# Side-chain swaps in a minibinder against PTS subunit IIA

A phenylalanine lay amid the helical binding site of the target, PTS lactose/cellobiose transporter subunit IIA, with aliphatic side chains beside it and charged residues at either end of the site. All structures and binding outcomes described here were computed rather than measured.

Target sequence: MEDEKQVESFTLILHSGNAKSSAMEAIRAANQGNYELAENKLQEANEELTIAHQMQTDLLTKMSRGEEVKVDILMVHAQDHLSSAILINDLAKQLIAMEKEIQELKAVIHEQRKA

Starting minibinder, 78 residues: DRRERALDEIEEILRMVRREIRRMSGSSGDLRGIFEEALRSLERRLRGVESDDDDFVARDLAEDAKITYVVARAIAAR

Co-folded model of the target and the binder:
């Protein structure tokens, strides 16, 4: 039905948006020095992406069975959302790693000041 | 300030989403749970927005809230 296809596209948007939000929260937590929270938020982002990827896989499975899969504006937007969520999640991991190294260097500098 | 007004707008959109969810009945009512989950997620994201977050965070949330409202309204209208 038309409603079920709209809901599928919407749900993909939802999980992609949640993933982007959690990845941005992870970056903020790392900037504040809370690396445990940052890792927890990255884990949440990965869980949302796993759901979104499964939904994408389900669409490809329908196509492989010969079922018609119509692509409308909402589905195009959903694919854009998923793509940007994947990219932001990958970048968040790199940014957090860089922040950790910066804070480790700051700690070394503080320790040297005691001498 | 501009950020505070943006967040108030998102909050208003989420109130509109809640009203549309309450109007879902019949076959539309079978979908209510999906939109209730969406609303909870959007509300959590809104509470998590900080004053030092990039404008991207608020803009992205606003877009998702608007899409949620448009879809919920379409489903509730049946």
């Amino acid at each position: 039905m038309e409603d079920e296809k709209q809901v599928e596209s919407f749900t993909l948007i939802l999980h992609s948006g949640n993933a982007k939000s959690s990845a941005m929260e992870a970056i903020r937590a790392a900037n504040q020095g809370n690396y445990e929270l940052a890792e927890n938020k990255l884990q949440e982002a990965n869980e949302e992406l796993t759901i979104a990827h499964q939904m994408q896989t389900d669409l490809l499975t329908k196509m492989s069975r010969g079922e018609e899969v119509k692509v409308d504006i909402l589905m195009v937007h959903a694919q854009d959302h998923l793509s940007s969520a994947i990219l932001i999640n990958d970048l968040a991991k790199q940014l957090i790693a860089m922040e950790k190294e910066i804070q480790e260097l700051k700690a070394v500098i503080h320790e040297q000041r005691k001498a | 300030d501009r950020r505070e007004r943006a967040l108030d707008e998102i909050e208003e959109i989420l109130r509109m989403v809640r009203r549309e969810i309450r109007r879902m009945s019949g076959s539309s009512g079978d979908l209510r749970g999906i939109f209730e989950e969406a609303l909870r997620s959007l509300e959590r994201r809104l509470r998590g927005v900080e004053s030092d977050d990039d404008d991207f965070v608020a803009r992205d949330l606003a877009e998702d809230a608007k899409i949620t409202y448009v879809v919920a309204r379409a489903i509730a209208a049946r």

The binder used its second and third helices. Its Phe35, Ala38, Thr68 and Val71 surrounded target Phe10, while its Phe56 and Val57 covered target Met24. Binder Arg78, Asp60 and Asp53 formed salt bridges with target Asp3, Lys20 and Arg28, respectively. Each variant was compared with the parent sequence, meaning the best design up to that point, and swaps were carried forward only where stated.

## The surface around target Met24

The R45G, E50D, F56I and V57D variant was predicted to be a far worse binder than the parent sequence, and it could not be placed reliably on the target. Glycine removed the side chain lying against target Gly17 and Ser21, and aspartate put a charge where valine had met target Met24. Either may have contributed.

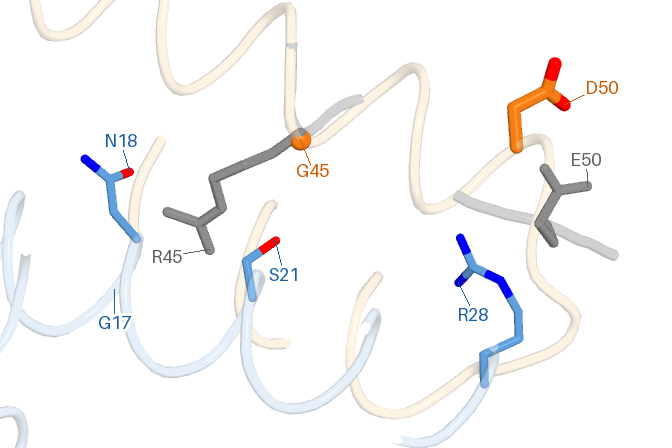
R45G and E50D, laid onto the parent's pose near target Gly17, Ser21 and Arg28, with old side chains gray, new ones orange and target residues blue. The close-ups each come from a single predicted structure, whose polar contacts are dashed; only those that persist from model to model count as bonds in the text.

With A38Q, R45K and E50G in place, the modelled binder fell far short of the parent sequence. No dependable binding mode emerged. Binder Ala38 had fitted against target Phe10 and Leu14, where a longer, polar glutamine was probably hard to accommodate.

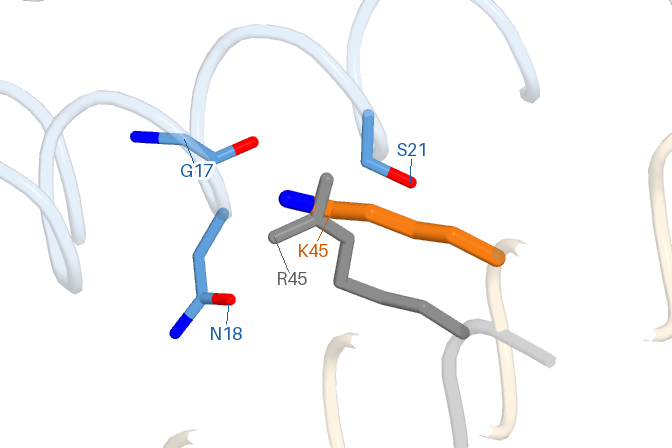
R45K beside target Gly17, Asn18 and Ser21.

R22P, F56E, D60E and R78N were expected to weaken the complex. Glutamate at binder position 56 gave up the ring's nonpolar contacts with target Met24 and Ile88, a plausible cause, and proline may have disturbed helix 1. Binder Glu60 kept the salt bridge to target Lys20, while binder Asn78 held target Asp3 by a hydrogen bond.

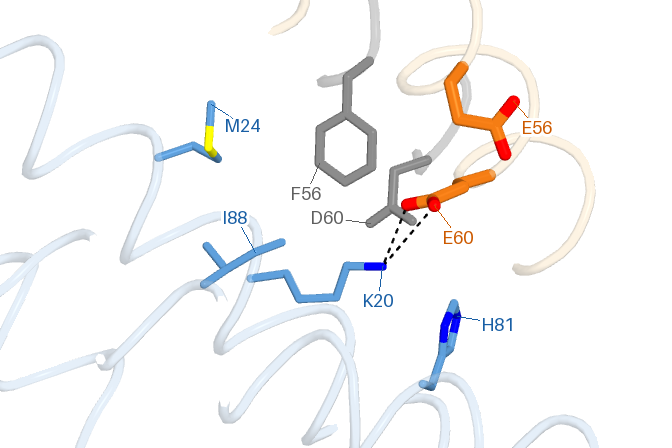
D60E and F56E near target Lys20, Met24, His81 and Ile88.

The I34E, D52T, F56Y and R78F variant lost a great deal of predicted affinity, and its placement was uncertain. Possible costs included a charge where binder Ile34 had touched target Val7, and a phenylalanine unable to pair with target Asp3.

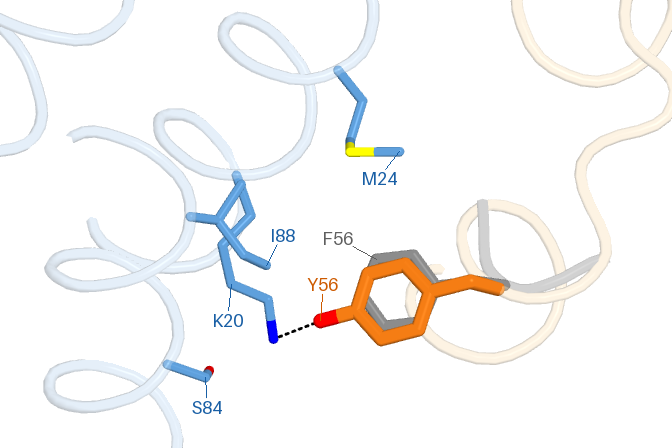
F56Y near target Lys20, Met24 and Ile88.

## Target Phe10, Val7 and the edges of the site

The A38I, D52Y and V71F variant was computed to bind worse than the parent sequence. Binder Phe71 reached target Leu74, but binder Ile38 lost target Leu14. Binder Tyr52 rested on target Arg28, which lost its contacts with binder Gly48, Glu50 and Asp53. The added bulk appeared to rearrange the interface without improving its fit.

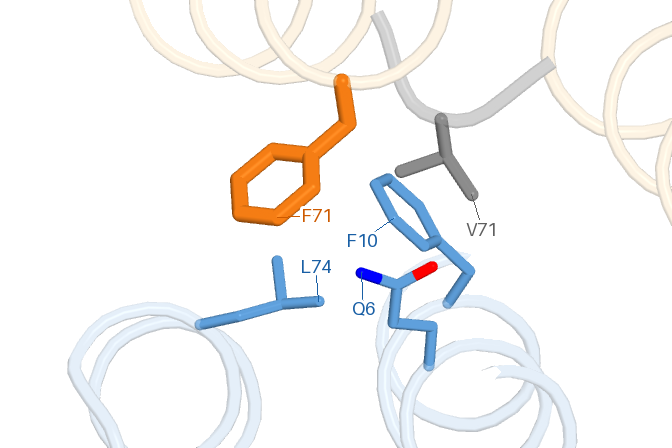
V71F among target Gln6, Phe10 and Leu74.

With L31F and R78Y in place, the binder was predicted to underperform the parent sequence. Phenylalanine met target Val7 as leucine had, whereas tyrosine only grazed target Asp3. Losing the polar bond at that end was a likely cost.

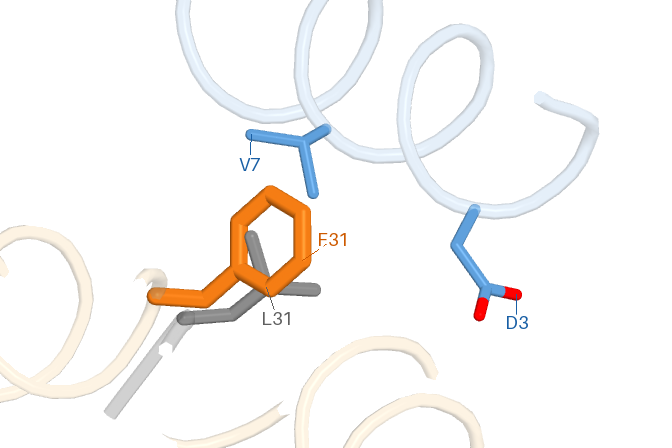
L31F beside target Asp3 and Val7.

S41Q, D53Q, V57Y and T68L were expected to weaken the complex greatly, and no reliable structure of it resulted. The swaps removed a charged partner of target Arg28 and enlarged side chains facing target Met24 and Phe10, possibly crowding both patches.

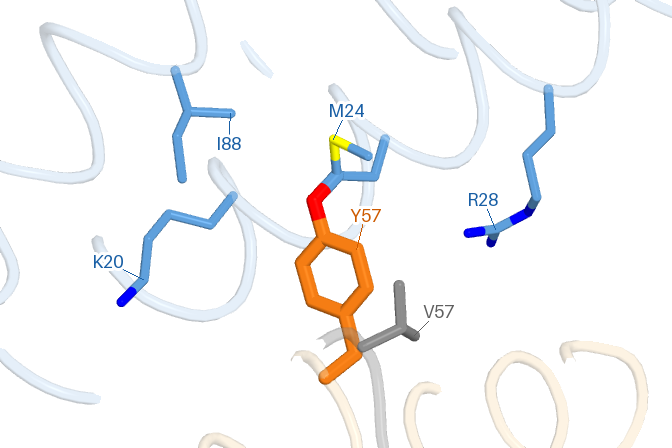
V57Y near target Met24, Arg28 and Ile88.

The R45K, T68G and R78M variant dropped sharply in predicted affinity and had no convincing fit to the target. Glycine removed a side chain from target Phe10 and may have loosened helix 3, while methionine could not replace the salt bridge to target Asp3.

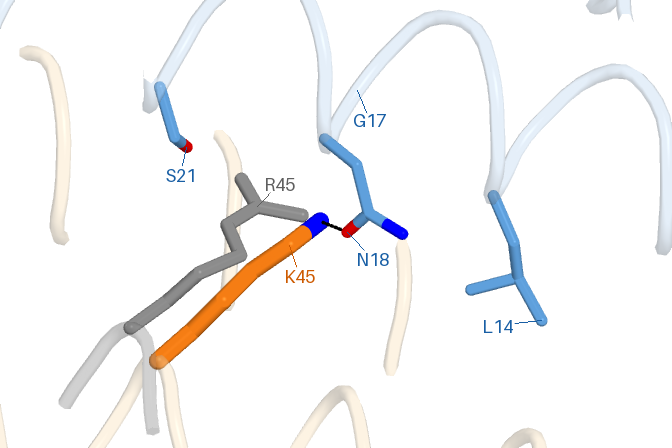
R45K near target Leu14, Gly17, Asn18 and Ser21.

The G48E and T68F variant was modelled as a worse binder than the parent sequence. The new glutamate paired with target Lys41 but lay close to the like charge of target Glu25, and the backbone hydrogen bond to target Arg28 disappeared. Binder Phe68 touched target Phe10 while binder Val71 no longer did, suggesting competition for space.

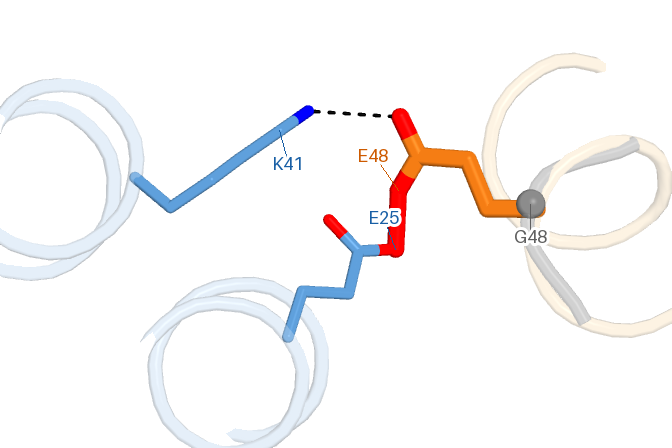
G48E beside target Glu25 and Lys41.

With R44A and V71A in place, predicted binding fell far below that of the parent sequence, leaving the arrangement of the chains unresolved. Binder Arg44 had made no consistent target contact, so trimming the valine next to target Phe10 seemed the likelier cause, although neither swap was tested alone.

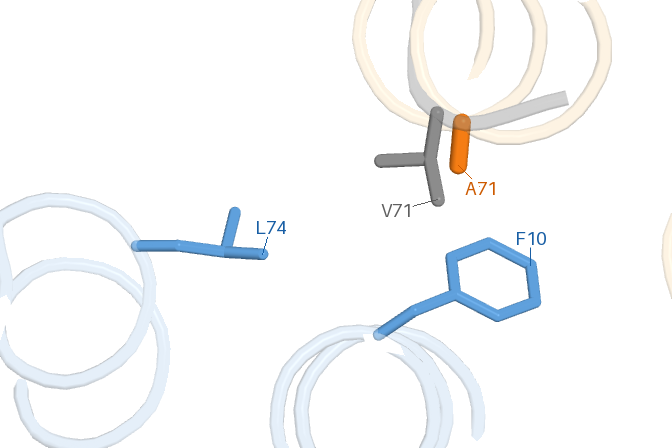
V71A near target Phe10 and Leu74.

## The helix 3 face at target His77 and His81

G26P, F56P, E63D and R78N were expected to weaken the complex severely, and the binder found no trustworthy position. Proline removed the ring covering target Met24 and Ile88, and the shorter binder Asp63 may have fallen short of target His77.

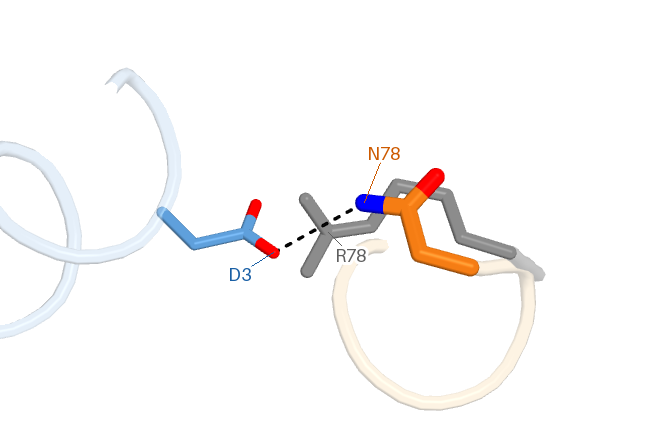
R78N beside target Asp3.

The A38G, D60P, D64E and I75Q variant lost much of its computed affinity, with no clear binding mode. Proline removed the partner of target Lys20 and, lacking a backbone amide hydrogen, probably disrupted helix 3. Glycine also took away the methyl group facing target Phe10 and Leu14.

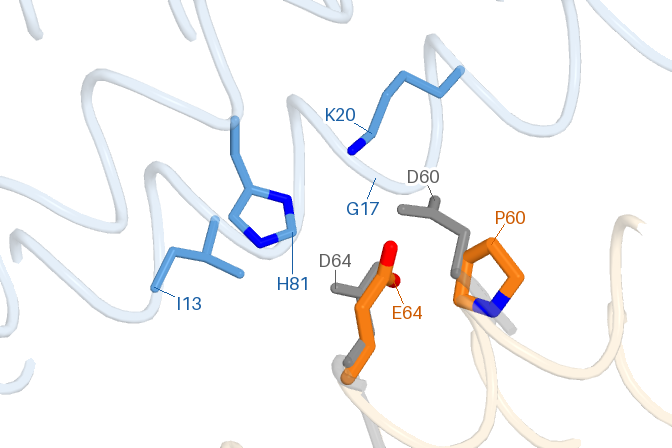
D64E and D60P near target Ile13, Lys20 and His81.

The G48D, E50W, I67F and T68I variant was predicted to bind far worse than the parent sequence. Its contacts could not be assigned. Binder Ile67 and Thr68 had lain against target His77 and Phe10, respectively, so enlarging both may have pushed helix 3 away.

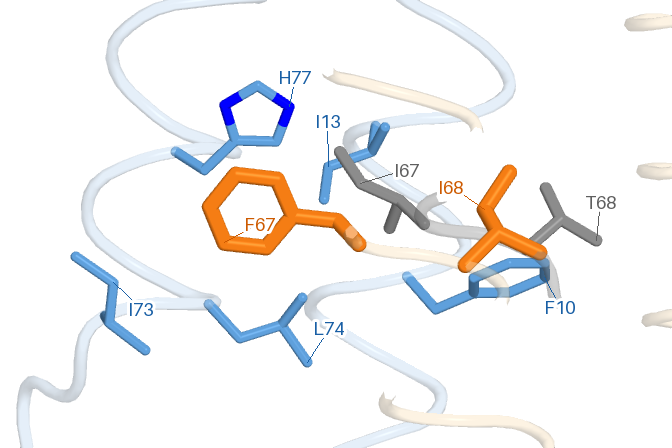
I67F and T68I near target Phe10, Ile13, Leu74 and His77.

## The flanks and center of the site

With E37Y, A74K and R78Q in place, the modelled binder appeared to outbind the parent sequence, and all three swaps were carried forward. Binder Glu37 had lacked a steady partner, but tyrosine lay across target Leu14 and His15 and hydrogen-bonded to target Glu48. A ring tipped with a hydroxyl suits such a mixed surface, although its contribution was not isolated. Binder Gln78 replaced the salt bridge to target Asp3 with a hydrogen bond, binder Lys74 brushed target Gln6, and binder Ser41 gained a hydrogen bond to target Asn18.

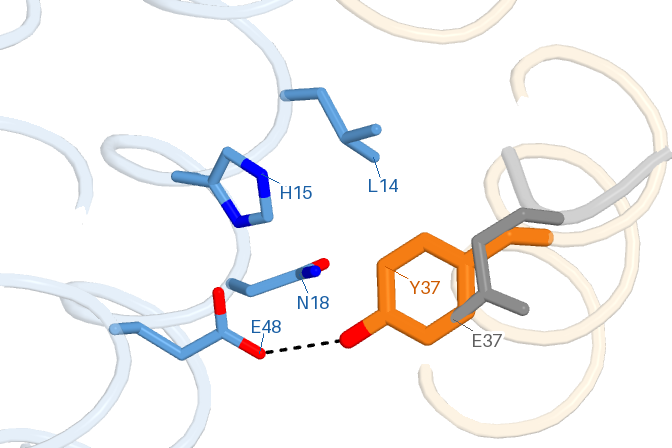
E37Y among target Leu14, His15, Asn18 and Glu48.

G48A and D60E were expected to strengthen the complex, and both entered the parent sequence. Binder Gly48 had by then only skimmed target Arg28, whereas alanine rested against target Glu25 without adding a charge. Binder Glu60 preserved the salt bridge to target Lys20. Both new residues favor helices more than those they replaced, which may also have helped.

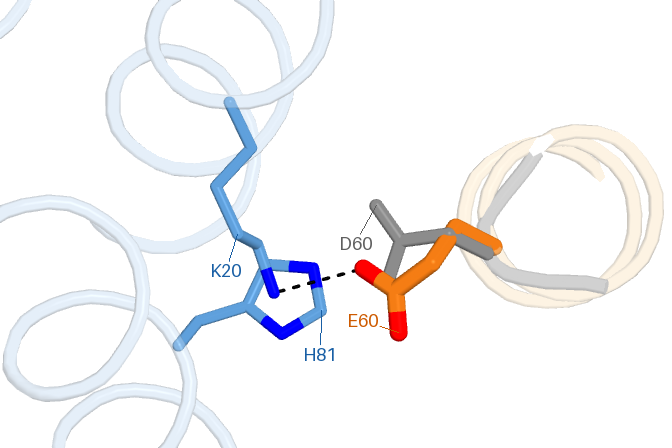
D60E beside target Lys20 and His81.

The D52R, D64N and V71F variant suffered a large loss of predicted affinity. In this parent, binder Asp52 formed a salt bridge with target Arg28, but arginine made no lasting contact, consistent with repulsion. Binder Asn64 lost the hydrogen bond to target His81. Binder Phe71 added target Gln6 and Leu74, yet binder Ala38 parted from target Phe10.

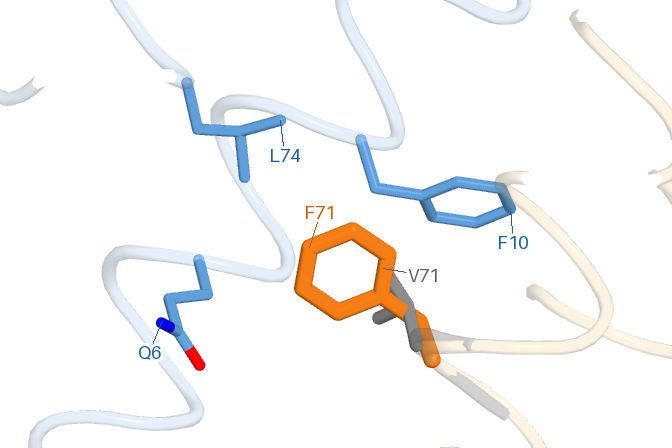
V71F near target Gln6, Phe10 and Leu74.

The R59Y and I75V variant was computed to be a worse binder than the parent sequence. Neither side chain at binder position 59 steadily engaged the target, and valine gave up most of isoleucine's contact with target Asp3 and Val7. Binder Glu50 and Asp53 also released target Arg28. These changes did not establish a cause.

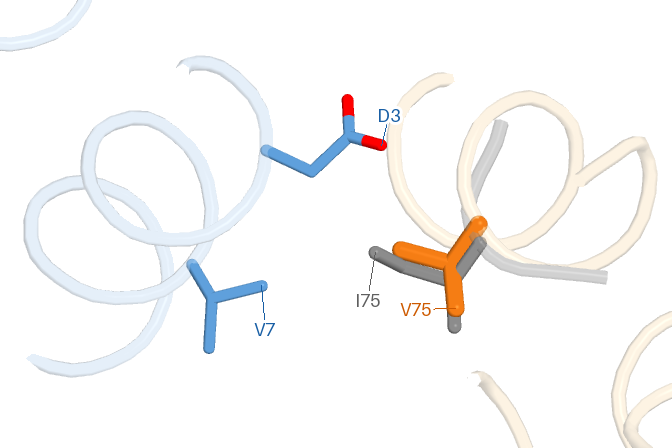
I75V beside target Asp3 and Val7.

With A48H, T68I and Q78H in place, the binder was predicted to trail the parent sequence. Binder His48 and Ile68 merely retained target Glu25 and Phe10, while binder His78 lost the hydrogen bond to target Asp3, a plausible cost. Target Arg28 exchanged binder Glu50 and Asp53 for binder Asp54.

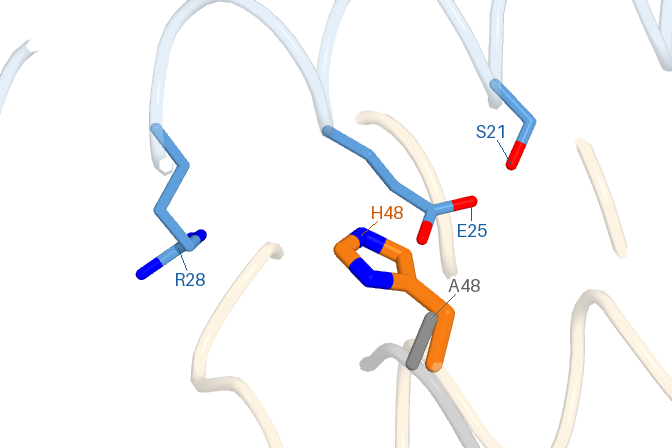
A48H near target Ser21, Glu25 and Arg28.

L42F, D52S, T68A and I75V were expected to strengthen the complex, and all were kept. Binder Leu42 had made no regular target contact, but phenylalanine reached target Phe10 and Leu14. Binder Ala68 still touched target Phe10 and may have left room for the new ring, while binder Arg45 gained a hydrogen bond to target Asn18. Binder Ser52 leaned on target Arg28 without a salt bridge. As in the R59Y and I75V variant, binder Val75 made only light contact and binder Glu50 and Asp53 left target Arg28, so those losses were tolerable in this setting.

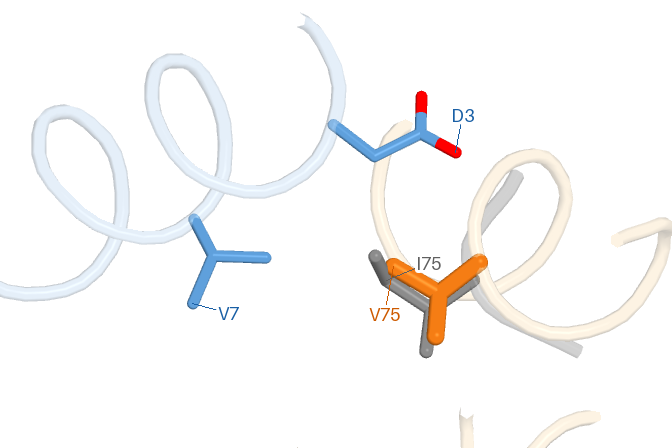
I75V near target Asp3 and Val7.

## The whole interface

The best design overall carried E37Y, L42F, G48A, D52S, D60E, T68A, A74K, I75V and R78Q. It was predicted to bind far better than the starting design, and its interface was modelled with confidence.

Final sequence: DRRERALDEIEEILRMVRREIRRMSGSSGDLRGIFEYALRSFERRLRAVESSDDDFVARELAEDAKIAYVVARKVAAQ

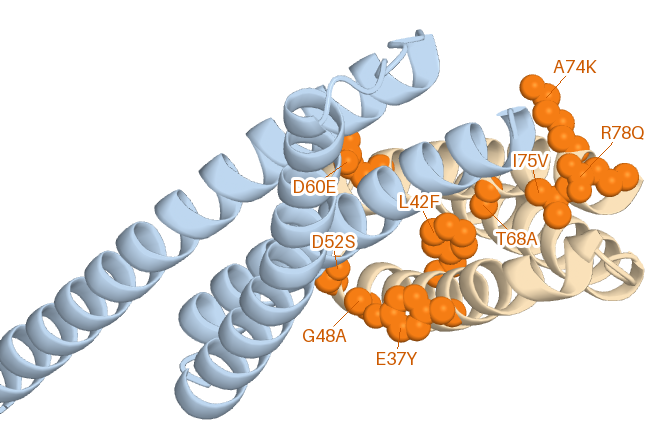
The final complex, with the target pale blue, the binder pale orange and side chains that differ from the start as orange spheres.

The predictions favored a closely fitted nonpolar surface over target Val7, Phe10 and Leu14: aromatic rings at binder positions 35, 37 and 42, alanines at 38 and 68, and aliphatic side chains at 31 and 71. Binder Phe56 and Val57 supplied a second patch at target Met24. Around these, the favored polar pairs joined binder Tyr37 to target Glu48, binder Ser41 and Arg45 to target Asn18, binder Lys74 to target Gln6, and binder Gln78 to target Asp3. Acidic side chains at binder positions 54, 60 and 64 met target Arg28, Lys20 and His81, respectively.

The predictions disfavored variants with proline or new glycine in the helices, charges at binder positions 34, 56 or 57, an acid facing target Glu25, or arginine facing target Arg28. Variants that enlarged binder position 38 or 68, or replaced binder Val71, also fared poorly. Because the swaps always came in groups, these preferences remained inferences about individual positions.